# Reading the strand face of a DUF4783 domain

A tyrosine stands among the strands of our target, offering a broad ring for a helix to lean on, with greasy and charged side chains around it. The target is a DUF4783 domain-containing protein from Cytophagia, and the sequence may cover just one domain.

Here is the target: MKNSKNIFFTLFVLCTLCGFMSGANSREAEIAEIIRGSIKTGNAHTLAGHFERHLELVIDAEQVDFRHVGEGQAELILKNFFKKYPPKDFKYGFQGMASKVRYCTATYQVANGSNFQVYILMRVTDKDYRINTLHFKKE

And here is our starting minibinder, 71 residues long: MLSAKDILKVLIIKLRFYADDEAVKESLDELSKFVEENDDESSLDRVESALAKSPESAKLFRRWYRELREQ

Structure prediction before any mutation:
């Protein structure tokens, strides 16, 4: 192996691409992993730590359709959602970015149940990443 | 404040997320590529033209656009 830094750099780029489609910085990859881990373990409290003060929350299976819900109420809704639809896995699919937004789709696998497709929009302000929009659509 | 490009890119994927028709998904992919490659004025014109074919989608898109712009 001629240069271990080249291998390490390649692995970093691949991990970043798995999180977001371009060479995202390490903070962006960290936030993506925290969100993935929070959802995968049904941790509504940790996930809500990354909400904007108000967000759009939609869960079609539960007739949840809020254009502008407070982060505290959203946390409670998601706590109940995770209890009713226990997560088995959460995998990012398409991911995109622009200067002040990050957005993605994902698959939410329910233990012994129907899966959900997930849409997430995050807004970026001074390297602070906040969830502005979160949709769960039953497959 | 989000730019027009930021908002357009986000909302095209949001429409795609709810689309079932593969032809619609392909049209949205083409629109997304156009927005990525062109300036804001051209992108807004192209999106407006594409949405003219569906008044319902145009109404929803304009509402979503306004909501994101005003945040």
């Amino acid at each position: 192996m001629k240069n271990s830094k080249n291998i390490f750099f390649t692995l970093f780029v691949l991990c970043t691409l798995c999180g977001f489609m371009s060479g995202a910085n390490s903070r962006e990859a960290e936030i993506a992993e925290i969100i993935r881990g929070s959802i995968k373990t049904g941790n509504a409290h940790t996930l809500a730590g990354h909400f904007e003060r108000h967000l759009e929350l939609v869960i079609d299976a539960e007739q949840v359709d809020f254009r502008h819900v407070g982060e505290g109420q959203a946390e409670l809704i998601l706590k109940n959602f995770f209890k009713k639809y226990p997560p088995k896995d959460f995998k990012y699919g398409f991911q995109g970015m622009a200067s002040k937004v990050r957005y993605c789709t994902a698959t939410y696998q329910v233990a012994n149940g129907s899966n959900f497709q997930v849409y997430i929009l995050m807004r970026v302000t001074d390297k602070d990443y906040r969830i502005n929009t979160l949709h769960f659509k039953k497959e | 404040m989000l730019s027009a490009k930021d908002i357009l890119k986000v909302l095209i994927i949001k429409l795609r997320f709810y689309a079932d028709d593969e032809a619609v998904k392909e049209s949205l992919d083409e629109l997304s590529k156009f927005v990525e490659e062109n300036d804001d004025e051209s992108s807004l014109d192209r999106v407006e033209s594409a949405l003219a074919k569906s008044p319902e989608s145009a109404k929803l898109f304009r509402r979503w656009y306004r909501e994101l712009r005003e945040q």

That tyrosine is the target's Y119. The binder's helix 1 lies across it, while helix 4 and the tail reach the target's E56, R67 and N132. Every structure here is computed, as is every verdict on whether binding rises, falls or holds. In each round, a script mutates the best binder so far, which we call the parent.

## Helix 1 and the tail

We begin with R16Y, and predicted binding is about unchanged. Neither arginine nor tyrosine keeps a lasting contact from this helix 1 position, and the loss of a salt bridge between binder E67 and target R67 has no evident cost. We keep the parent.

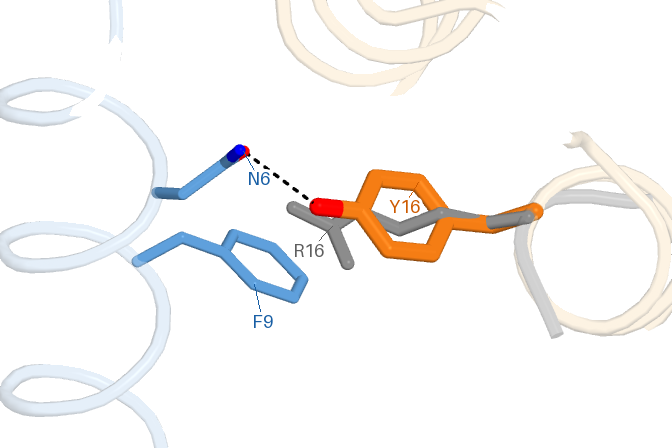
R16Y, with the old binder laid onto the new pose, the old side chain gray, the new one orange, and target residues N6 and F9 blue. Each close-up shows one of several predicted models, with close polar atoms joined by dashes; only those that persist from model to model count as bonds in the text.

Next comes Q71I, at the tip of the tail, and the modelled interface improves. Glutamine hydrogen-bonds to target N132, whereas isoleucine rests against target V101 and R123. A greasy side chain plausibly suits the valine and the arginine's hydrocarbon stem. Elsewhere, binder R63 settles against target R67, and binder V10 leaves target V101. This becomes the parent.

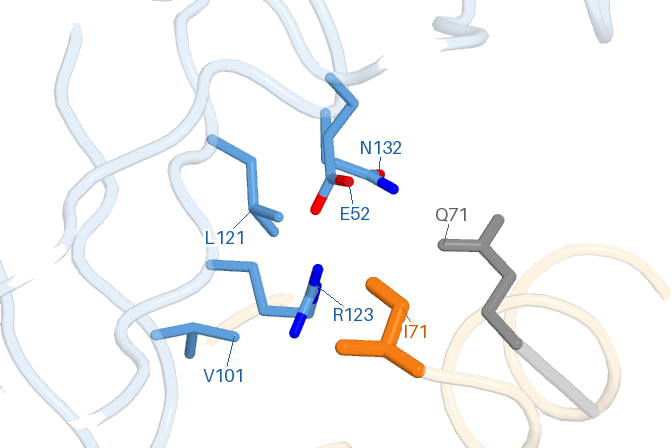
Q71I among target V101, L121, R123 and N132.

## Helix 4 and the ends of the site

R63E, in helix 4, is predicted to impair binding. The parent's arginine lies against target R67 despite their shared charge, so you might expect an acid to do better. Yet glutamate finds no lasting partner. Arginines can stack their flat ends, and that packing may outweigh the repulsion.

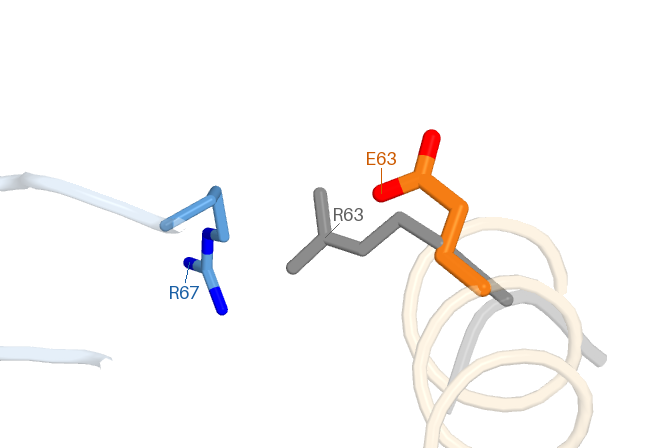
R63E beside target R67.

With D6R and E67D together, we expect a weaker binder. In helix 1, arginine at 6 touches target A98 and S99 but gives up aspartate's hydrogen bond to S99. In helix 4, aspartate at 67 forms a salt bridge with target R67 while staying near the like-charged target E56. The lost hydrogen bond may matter, but we cannot separate the two mutations.

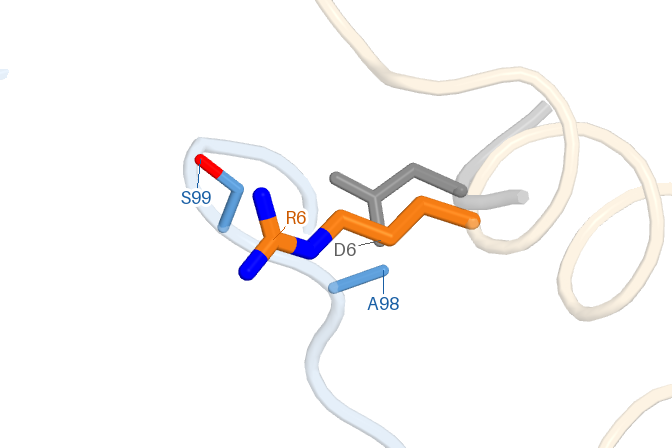
D6R next to target A98 and S99.

Pair R63K with E67F, and the modelled interface deteriorates sharply. Phenylalanine removes an acid from the vicinity of target E56 and leans on target N132. Lysine keeps the positive charge but loses the packing against target R67, hinting that arginine's shape matters. Binder D6 also loses its hydrogen bond to target S99. Either mutation could be responsible, and the parent stays.

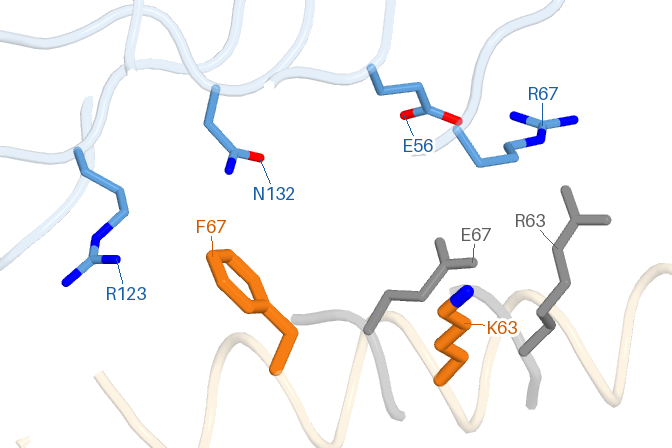
E67F and R63K with target E56, R67, R123 and N132.

## The middle of the sheet

K14R, in helix 1, is predicted to improve binding. Both side chains lie on target Y119 and form a salt bridge with target E56. The visible differences are elsewhere: binder R63 now pairs with E56 too, binder Y18 trades packing on target K137 for a backbone hydrogen bond, and binder D6 lets go of target S99. Arginine's broad tip may organize this charged cluster better. We carry it forward.

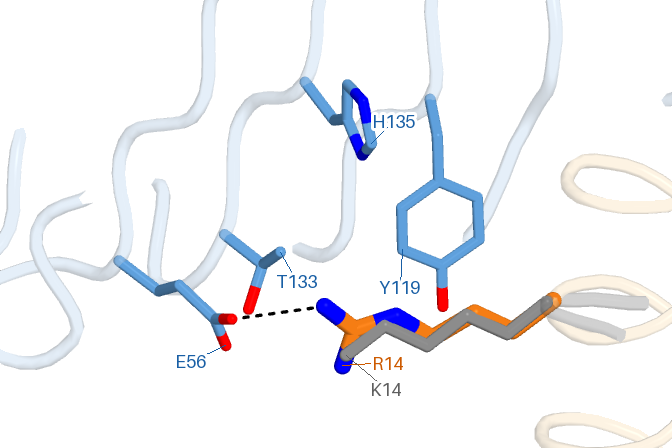
K14R with target E56, Y119, T133 and H135.

V10W with I13M is expected to make a much weaker binder. In the parent, both helix 1 residues sit on target Y103, and I13 also meets target F94. The mutant cannot be placed reliably, so we have no new contacts to read. Tryptophan may be too bulky here, though methionine could contribute.

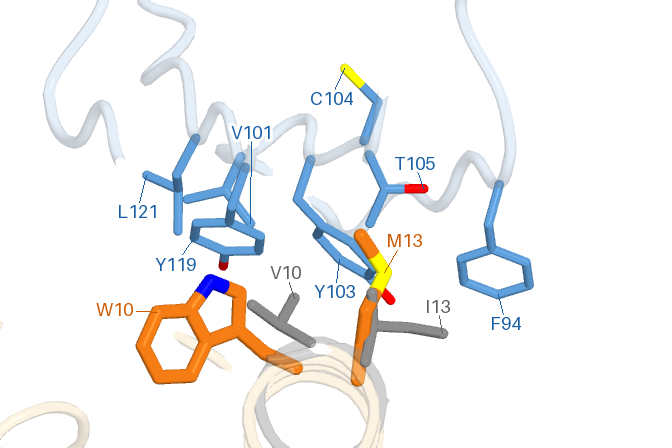
V10W and I13M near target F94, Y103, Y119 and L121.

## Along both helices

After R63A, the modelled interface deteriorates greatly. Alanine is too short to keep either the salt bridge to target E56 or the packing against target R67. As a lone mutation, it is good evidence that the arginine contributes.

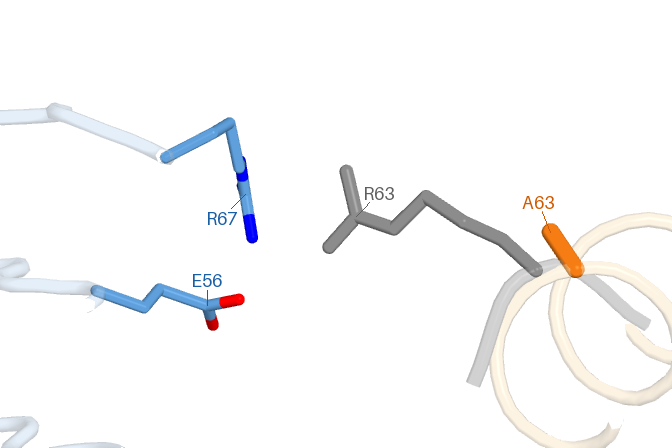
R63A with target E56 and R67.

K9L leaves predicted binding essentially level. Lysine and leucine both merely graze target Y103 from helix 1, probably too lightly for their chemistry to count. The parent stays.

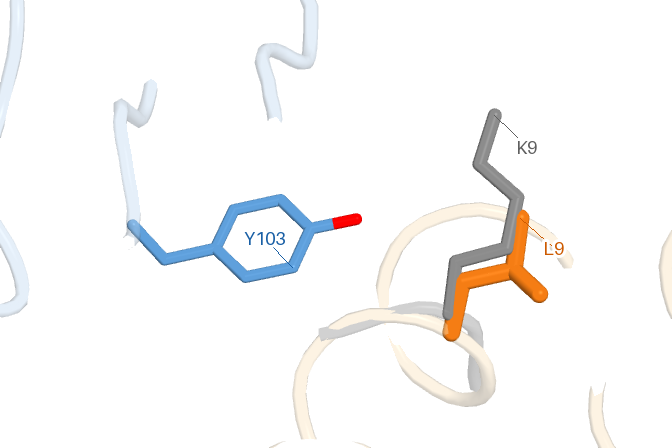
K9L beside target Y103.

L68I, in helix 4, is predicted to impair binding severely. Leucine only brushes target L121, and isoleucine actually packs against it, so the contacts do not explain this. Perhaps branching next to the backbone disturbs the helix or the binder's own packing.

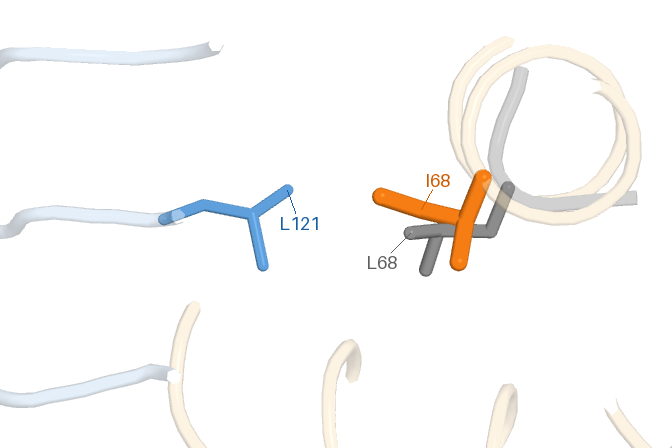
L68I beside target L121.

Combine F17M with R63W, and we expect a far weaker binder. In helix 1, phenylalanine spans target T105, Q117, V118, Y119, H135 and K137, with a backbone hydrogen bond to K137. Methionine keeps only the stretch from Q117 to Y119. Tryptophan at 63 still lies against target R67 but cannot form the salt bridge to target E56, and binder R14 loses its own bridge too. Both sites give something up, so we cannot divide the blame.

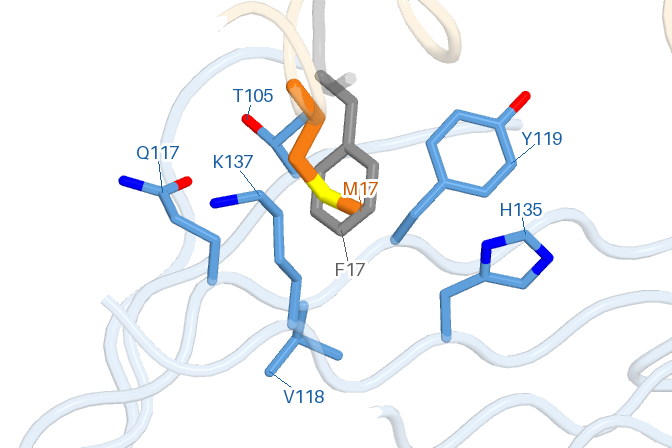
F17M with target T105, Q117, V118, Y119, H135 and K137.

With I13F, the modelled interface holds about steady. The ring keeps isoleucine's contacts with target F94 and Y103 and extends to target Q95, C104, T105 and Y119. There seems to be room here, but touching more brings no predicted gain. We keep isoleucine.

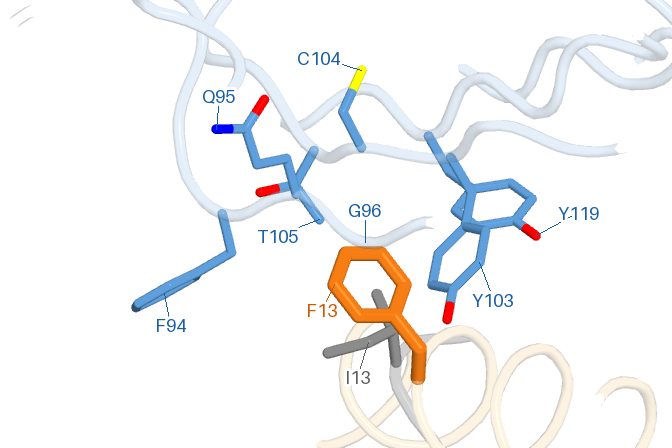
I13F with target F94, Q95, Y103, C104, T105 and Y119.

R63D is expected to give a much weaker binder. Aspartate loses both the salt bridge to target E56 and the contact with target R67, and binder R14 ends up near that same positive R67. As with glutamate, an opposite charge seems no substitute for arginine's reach and flat tip.

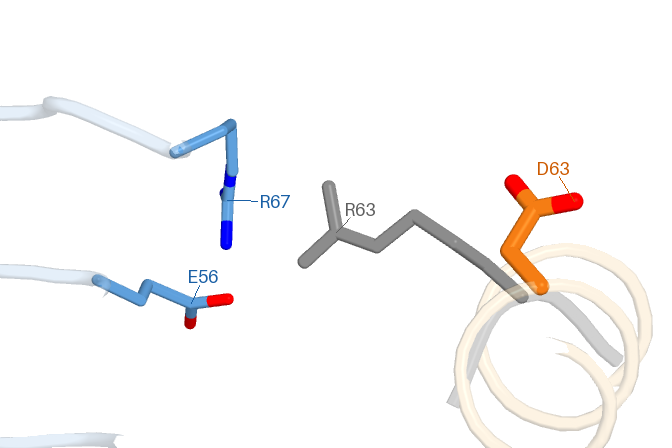
R63D with target E56 and R67.

## The tail and the length of helix 1

F17Y with I71V is predicted to impair binding heavily. Tyrosine adds hydrogen bonds to the target backbone at Q117 and K137 but leaves target T105. The smaller valine keeps target R123 and loses target V101. The pose shifts, and binder Y18 no longer packs against target H135. The added hydroxyl or the shortened side chain could be the cause.

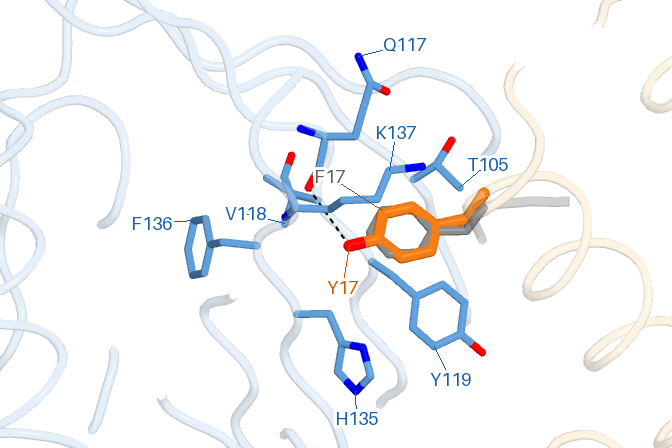
F17Y with target T105, Q117, Y119, H135 and K137.

L2Y with I71F makes little difference to predicted binding. In the opening loop, tyrosine touches target K100 and V101 just as leucine does. Phenylalanine at 71 keeps target V101 and R123 and adds target L121 and N132. The mutations may each be neutral or may cancel, and we keep the parent.

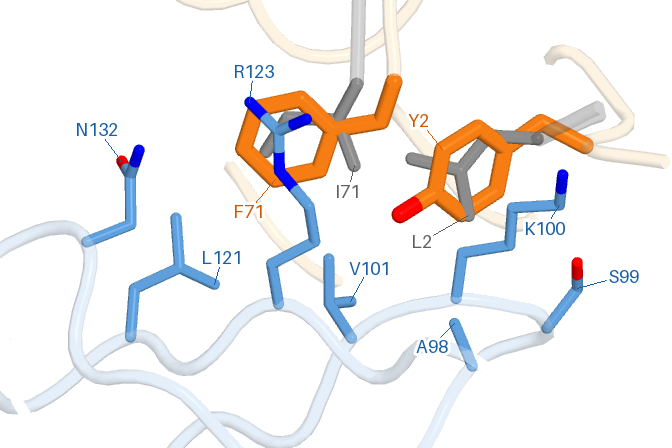
I71F and L2Y with target K100, V101, L121, R123 and N132.

Take D6E with I71F, and the modelled interface improves. The parent's aspartate only rests on target A98, while the longer glutamate also hydrogen-bonds to target S99 and its backbone. Phenylalanine again extends the tail's contacts to target L121 and N132. Glutamate's reach is a tempting explanation, but neither mutation is tested alone. Both go into the parent.

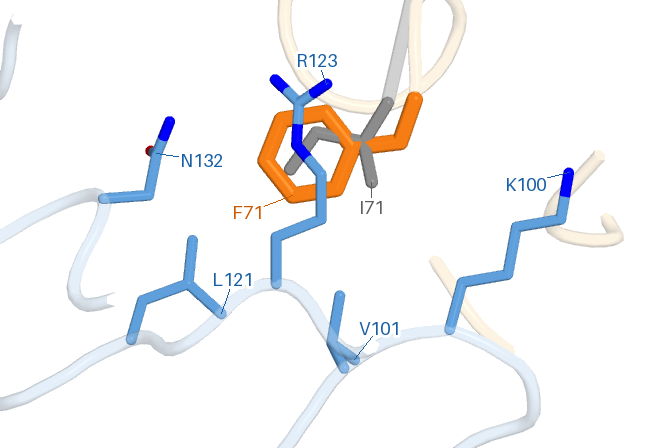
I71F among target K100, V101, L121, R123 and N132.

K9R yields about the same predicted binding. Arginine, like lysine, only skims target Y103, and a new backbone hydrogen bond from binder A19 to target K137 brings no evident benefit. The parent stays.

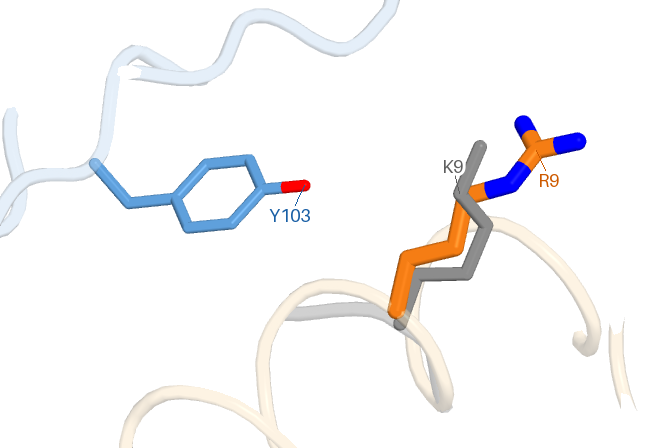
K9R beside target Y103.

## The whole interface

The best design carries D6E, K14R and Q71F, the last reached by way of isoleucine. It is expected to be a far stronger binder than the start, and its interface is modelled with confidence.

Here is its sequence: MLSAKEILKVLIIRLRFYADDEAVKESLDELSKFVEENDDESSLDRVESALAKSPESAKLFRRWYRELREF

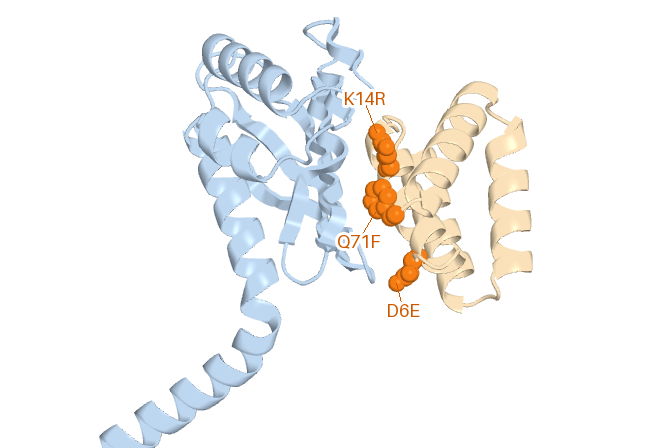
The final complex, with the target pale blue, the binder pale orange, and side chains that differ from the start as orange spheres.

So what does this target want? Along helix 1, the predictions favor hydrophobic residues over target Y103 and F94: valine at 10, and isoleucine or phenylalanine at 13. They favor arginine at 14, on target Y119 and paired with target E56. The best design also keeps F17 spread across the strands, Y18 on target H135 and D20 paired with target K137, though none is varied alone. Positions 9 and 16 tolerate the changes tried.

Toward the ends of the site, the predictions favor arginine at 63, between target E56 and R67, and a sizeable hydrophobic residue at 71, against target V101 and R123. Glutamate at 6, reaching target S99, is favored in combination with F71.

They argue against acids or alanine at 63 and isoleucine at 68. More tentatively, since these come only in pairs, they disfavor arginine at 6, tryptophan at 10, methionine or tyrosine at 17 and valine at 71. And on this surface, extra contacts alone do not guarantee better predicted binding.